The target is pyrimidine dimer DNA glycosylase from Bacillota, possibly a single domain of it.

Target sequence: MRLWHQDIIELLPRQQLLGQHRECCALRGNGWGRKHETVDYVFRYSPYRLFAYHQLVMEEMMERGYRVSKEWLIAEYRGMKCPRYDTLNPVDLETPIYPEHNQDYLQECLWNLKAKGIDLPINKIK

Starting nanobody, numbered sequentially along its chain: QVQLVESGGGLVQAEGSLRLSCLVSGDFDDNDFMGWYRQAPGKQREFVARILAGNLILYADSVRGRFTISKDNSKKTLYLQMGSLQPEDTAVYYCRLTNLKIYWGQGTQVTVSS

All structures and outcomes here are computed predictions, and none comes from an assay.

Step 1 makes Asn55Gln + Leu58Ile in the binder's CDR2. Asn55 hydrogen-bonds to the target's Asp92, while Leu58 only grazes the target's Leu56 and Thr95. The variant ranks about the same, so the starting design remains the incumbent, the best design so far. The glutamine gives up the hydrogen bond and brushes the target's Tyr48, and the isoleucine stays lightly against the target's Leu56. The bond to Asp92 therefore seems to contribute little.

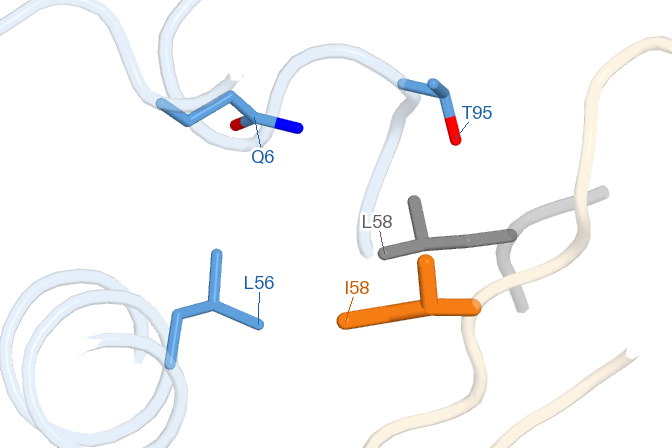
Leu58Ile, with the old side chain in gray, the new one in orange, and the target's Gln6, Leu56 and Thr95 in blue. Each close-up shows one of several predicted models, with close polar atoms joined by dashes; only those that persist from model to model count as bonds in the text.

Step 2 tries Leu58Trp at that same lightly touching position. The substitution is predicted to diminish binding and is dropped. The model cannot place the variant reliably. A spot that accepts leucine or isoleucine may lack room for a rigid indole ring.

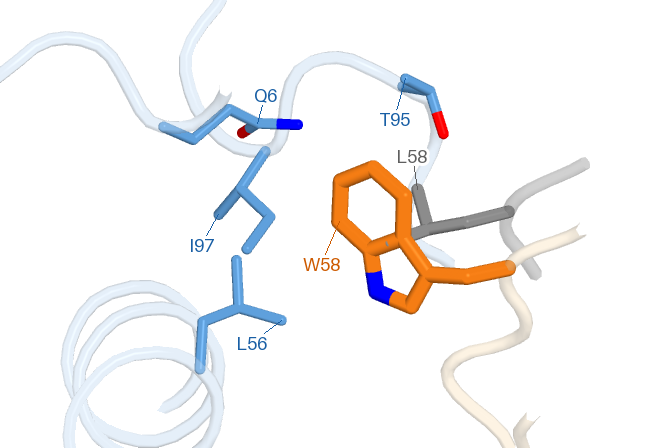
Leu58Trp beside the target's Gln6, Leu56, Thr95 and Ile97.

Step 3 combines Ala53Phe + Asn99Tyr. In CDR2, Ala53 rests on the target's Tyr48, and its backbone hydrogen-bonds to that residue and to the target's Gln55. In CDR3, Asn99 skims the target's Met62 and Leu73. This pair ranks far worse and is discarded. No dependable binding mode emerges. A ring in place of the closely held alanine could push its backbone away from the target, though the tyrosine may also be responsible.

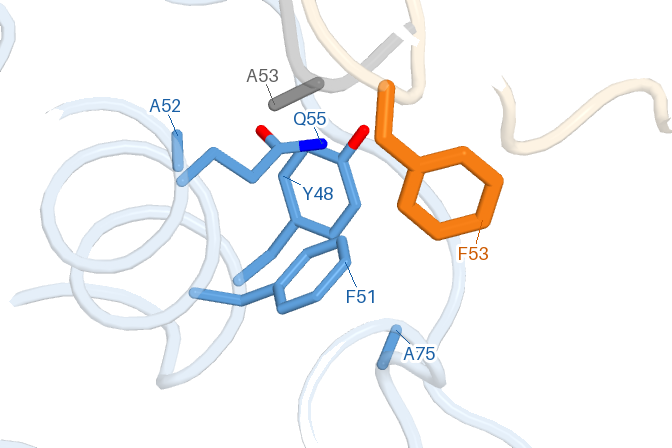
Ala53Phe with the target's Tyr48, Phe51, Ala52, Gln55 and Ala75.

Step 4 pairs Arg50Ile + Ala53Gly in CDR2. Arg50 forms salt bridges with the target's Glu10 and Glu59, and Ala53 lies against the target's Tyr48. By the model, the variant is much less likely to bind, and the incumbent stays. Its position on the target is uncertain. Isoleucine cannot balance the acidic side chains, and glycine removes a methyl group while loosening the loop, so either could account for the loss.

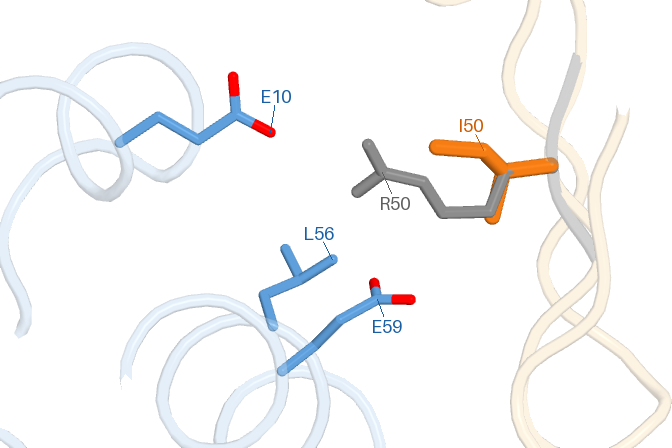
Arg50Ile, overlaid on the earlier design's pose, near the target's Glu10, Leu56 and Glu59.

Step 5 introduces Phe33Leu + Leu100Val. Phe33, in CDR1, lies against the target's Gln55, Glu59 and Leu73, and Leu100, in CDR3, against the target's Lys70. The modelled interface improves, and this variant becomes the incumbent. Leu33 retains the contact with Glu59, and Val100 the one with Lys70. The binder's Asn31 now hydrogen-bonds to the target's Tyr48, leans on its Phe51 and makes a backbone hydrogen bond to its Gln55. Smaller side chains may let CDR1 settle closer to this helix, but neither substitution can be credited alone.

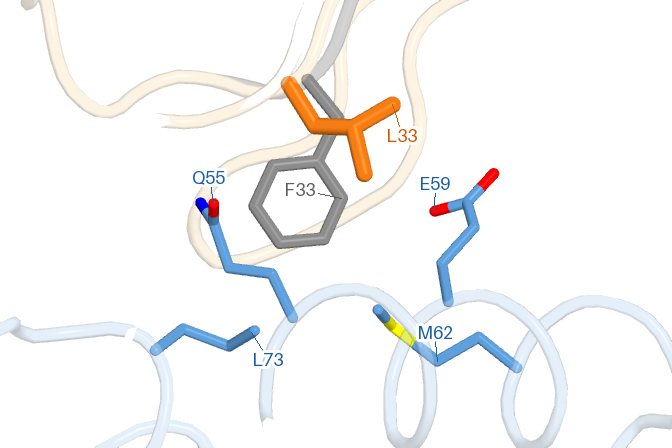
Phe33Leu among the target's Gln55, Glu59, Met62 and Leu73.

Step 6 tests Leu52Tyr + Thr98Ile. Leu52, in CDR2, makes a hydrophobic contact with the target's Leu56. Thr98, in CDR3, hydrogen-bonds to the target's Glu59 and touches its Met62. The combination is expected to reduce affinity sharply and is set aside. The model finds no convincing arrangement for the complex. Tyrosine might crowd the target's helix, while isoleucine has no hydroxyl to offer Glu59.

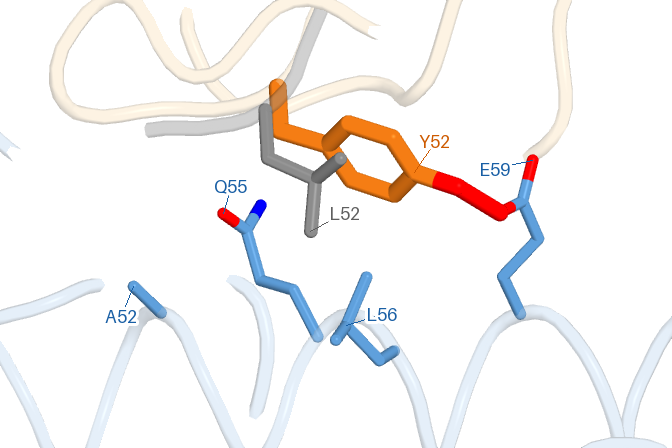
Leu52Tyr facing the target's Ala52, Gln55, Leu56 and Glu59.

Step 7 takes Thr98Ile alone, again replacing the threonine that meets the target's Glu59 and Met62. Predicted binding is essentially unchanged, and the incumbent is kept. Isoleucine, branched like threonine, preserves the contact with Met62 without the hydrogen bond. That bond appears dispensable, which points to Leu52Tyr as the likely cause of the loss in step 6.

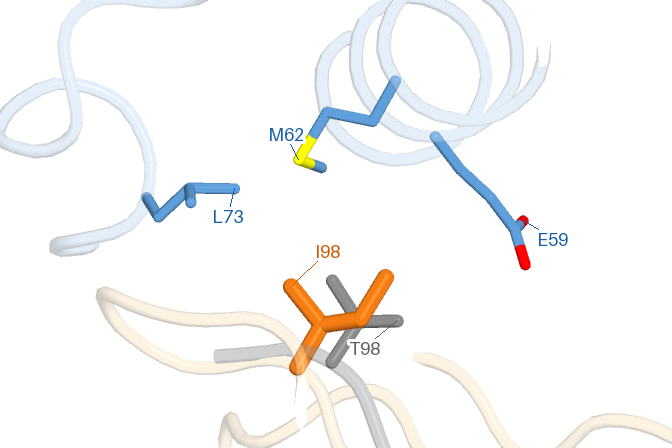
Thr98Ile next to the target's Glu59, Met62 and Leu73.

Step 8 makes Asn31Leu + Leu56Tyr. Asn31 holds the CDR1 contacts with the target's Tyr48, Phe51 and Gln55. The binder's Leu56, in CDR2, nestles against the target loop at Glu94, Thr95 and Ile97. The variant ranks far worse and is not retained. It has no reliable docked structure. Leucine cannot reproduce the asparagine's side-chain hydrogen bond, and tyrosine may fit the loop poorly, but the two effects cannot be separated.

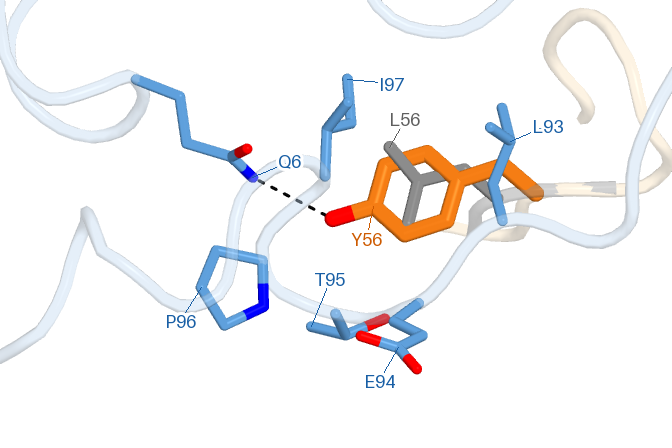
The binder's Leu56Tyr with the target's Gln6, Leu93, Glu94, Thr95, Pro96 and Ile97.

Step 9 joins Leu33Ile + Gly54Tyr. Leu33 sits against the target's Glu59. Gly54, in CDR2, uses its backbone to hydrogen-bond to the target's Tyr48 and to the backbone of the target's Leu93. The modelled interface deteriorates severely, and the pair is rejected. The binder's placement becomes unclear. Such a close backbone approach probably leaves little space for tyrosine, although the altered branching at position 33 could matter too.

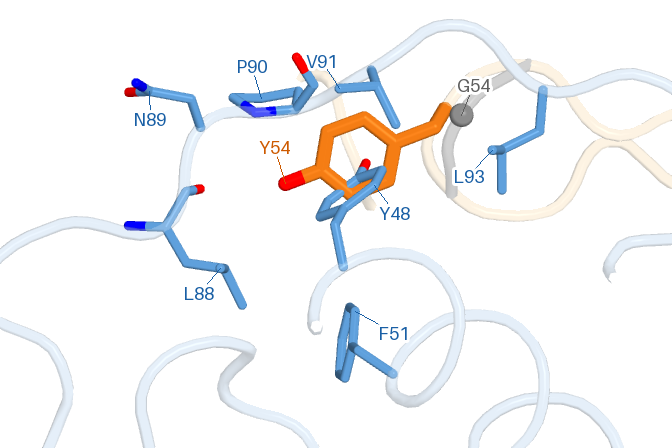
Gly54Tyr, superimposed on the earlier design's pose, amid the target's Tyr48, Phe51, Leu88, Asn89, Pro90, Val91 and Leu93.

Step 10 tries Ala53Ile + Leu56Tyr. In the incumbent, Ala53 is enclosed by the target's Tyr48, Phe51 and Ala52, with a backbone hydrogen bond to its Gln55. The binder's Leu56 still lies along the target's Glu94, Thr95 and Ile97. These substitutions are predicted to diminish binding greatly, and neither is kept. The model settles on no trustworthy complex. Both add bulk at occupied sites, so crowding is plausible at either.

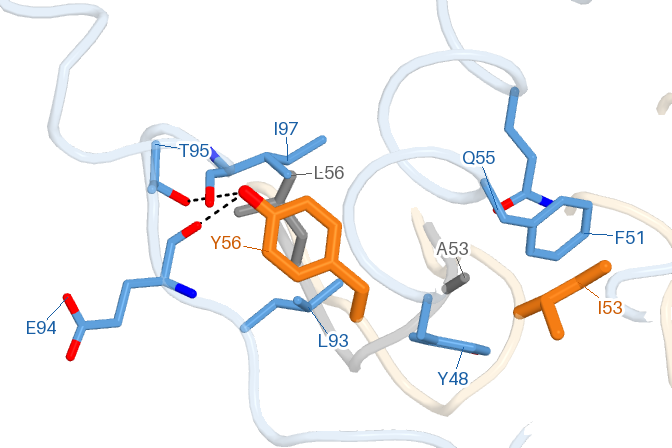
The binder's Leu56Tyr and Ala53Ile with the target's Tyr48, Phe51, Gln55, Leu93, Glu94, Thr95 and Ile97.

Step 11 isolates Ala53Ile, in the niche formed by the target's Tyr48, Phe51 and Ala52. It ranks far worse, so alanine stays. Again the docking is unresolved. The niche seems sized for a methyl group, making extra bulk costly even when it is hydrophobic. This substitution suffices to explain step 10, leaving the separate effect of Leu56Tyr unknown.

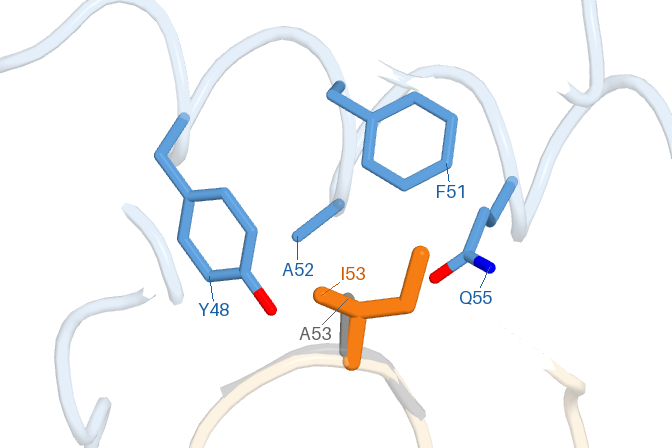
Ala53Ile, placed on the earlier design's pose, against the target's Tyr48, Phe51, Ala52 and Gln55.

Step 12 applies Gly54Tyr alone, where the glycine backbone bonds to the target's Tyr48 and Leu93. By the model, the variant is far less likely to bind, and it is dropped. No well-defined complex is predicted. Glycine can approach closely and adopt backbone angles that are difficult for other residues, and either property could be needed here. Step 9 thus says little about Leu33Ile.

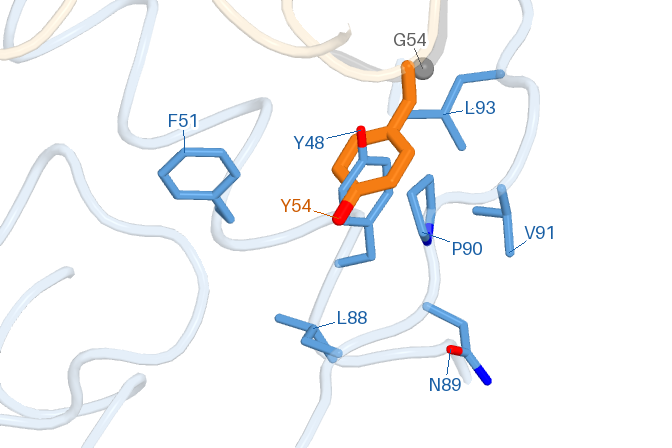
Gly54Tyr on the earlier design's pose, surrounded by the target's Tyr48, Phe51, Leu88, Asn89, Pro90, Val91 and Leu93.

Step 13 makes Ile57Lys at a CDR2 position with no persistent target contact. The substitution is expected to enhance affinity greatly, and it joins the incumbent. The lysine makes no lasting contact either, but its neighbors shift. The binder's Leu52 gains contacts with the target's Ala52 and Gln55, and the binder's Leu58 with the target's Thr95. Hydrogen bonds disappear between the binder's Tyr37 and the target's Glu59, and between the binder's Asn55 and the target's Asp92. These contacts do not clearly explain so large a gain. Lysine may suit an exposed position better, or favor a slightly different seating of the loop.

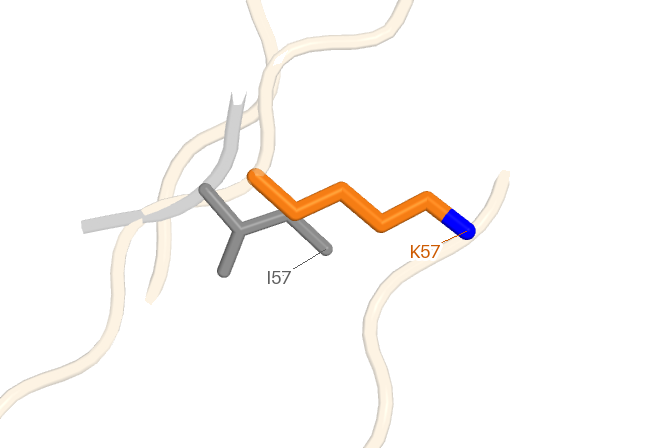
Ile57Lys, with no target residue near enough to be drawn.

Step 14 tests Leu33Lys, replacing the leucine that rests on the target's Glu59. The variant ranks far worse, and leucine is retained. The model yields no credible binding mode. Although lysine might seem a natural partner for glutamate, the binder's Arg50 and Arg96 already serve that role. Another positive charge may be hard to bury at a site that accepts nonpolar leucine or phenylalanine.

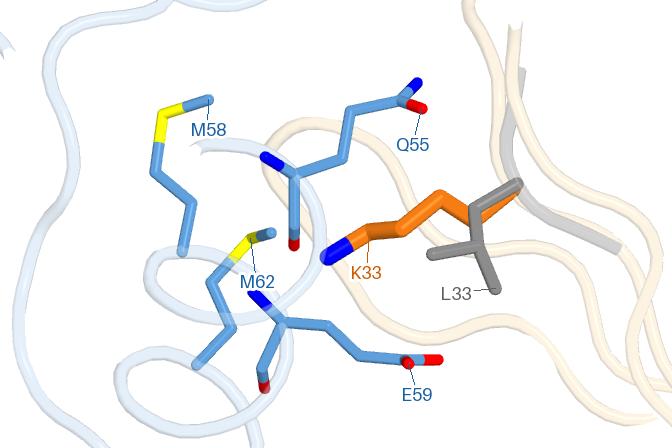
Leu33Lys, mapped onto the earlier design's pose, near the target's Gln55, Met58, Glu59 and Met62.

Step 15 combines Asn99Lys + Ile102Leu in CDR3. Asn99 has only glancing contact with the target's Met62 and Leu73, while Ile102 presses on Met62. The pair is predicted to boost binding substantially and becomes the incumbent. Both new residues keep much the same contacts. Elsewhere, the binder's Asn31 adds packing against the target's Tyr48, its Leu33 reaches the target's Gln55, and its Tyr37 regains the hydrogen bond to the target's Glu59. The binder's Arg50 also no longer lies near the like-charged Lys126 of the target. A small adjustment of the whole interface may explain the gain, which cannot be assigned to either substitution.

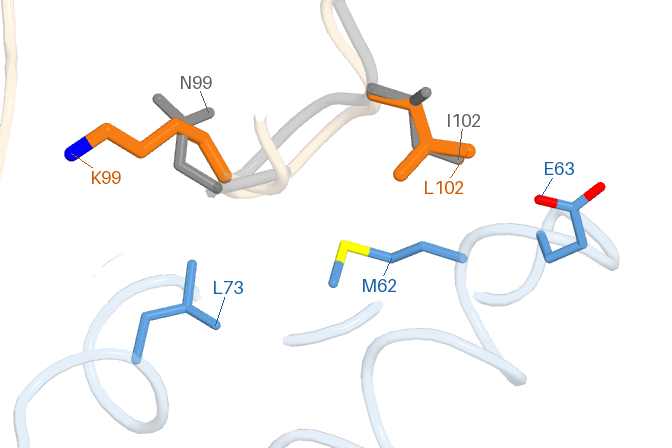
Ile102Leu and Asn99Lys alongside the target's Met62, Glu63 and Leu73.

Step 16 tries Leu33Lys + Ala53Leu. Leu33 now touches the target's Gln55 and Glu59, and Ala53 occupies its niche among the target's Tyr48, Phe51 and Ala52. The modelled interface deteriorates drastically, so the incumbent stands. The variant cannot be positioned with confidence. The result fits the earlier signs against charge at position 33 and bulk at position 53, without separating them.

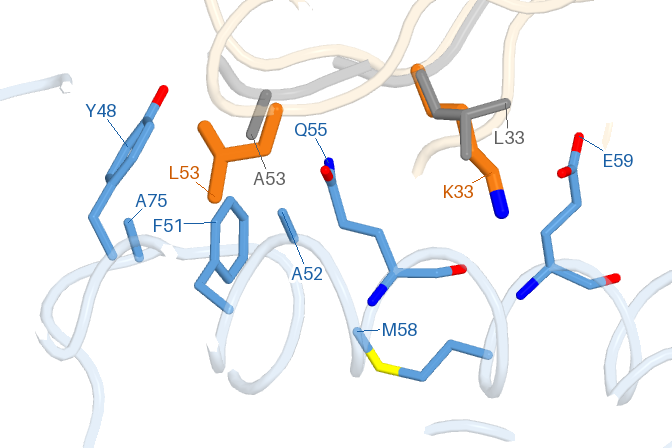
Ala53Leu and Leu33Lys, set on the earlier design's pose, with the target's Tyr48, Phe51, Ala52, Gln55, Met58, Glu59 and Ala75.

The best design overall is the one from step 15, carrying Phe33Leu + Ile57Lys + Asn99Lys + Leu100Val + Ile102Leu. It ranks far better than the start, and its interface is predicted with confidence.

Final sequence: QVQLVESGGGLVQAEGSLRLSCLVSGDFDDNDLMGWYRQAPGKQREFVARILAGNLKLYADSVRGRFTISKDNSKKTLYLQMGSLQPEDTAVYYCRLTKVKLYWGQGTQVTVSS

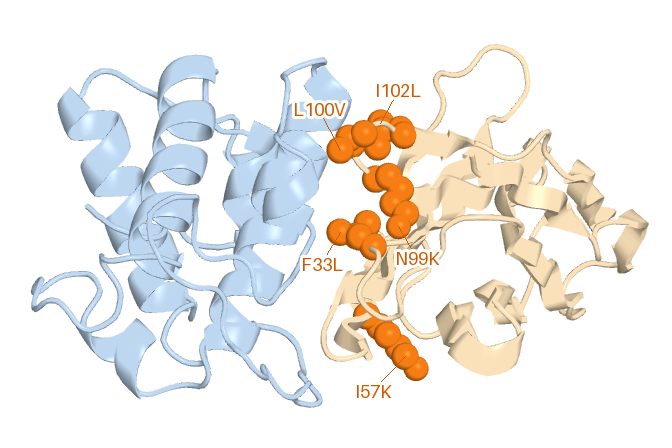
The final complex, with the target in pale blue, the binder in pale orange and the side chains that differ from the start as orange spheres.

For this target, the predictions favor a binder whose CDR2 backbone fits closely against the target's Tyr48, Gln55 and Leu93. That means alanine at binder position 53 and glycine at 54, with the polar Asn31 alongside. The target's acidic Glu10, Glu59 and Glu63 are met by the binder's Arg50 and Arg96, though neither arginine is tested alone. Around this core, the favored side chains are moderately sized and aliphatic: leucines at binder positions 33, 52, 56, 58 and 102, and valine at 100. Lysine is favored at the noncontacting position 57, and at the peripheral position 99 when accompanied by Leu102. The hydrogen bonds made by the binder's Asn55 and Thr98 appear optional. The predictions argue against added bulk at binder positions 53 and 54, tryptophan at 58, lysine at 33 and, less directly, tyrosine at 52.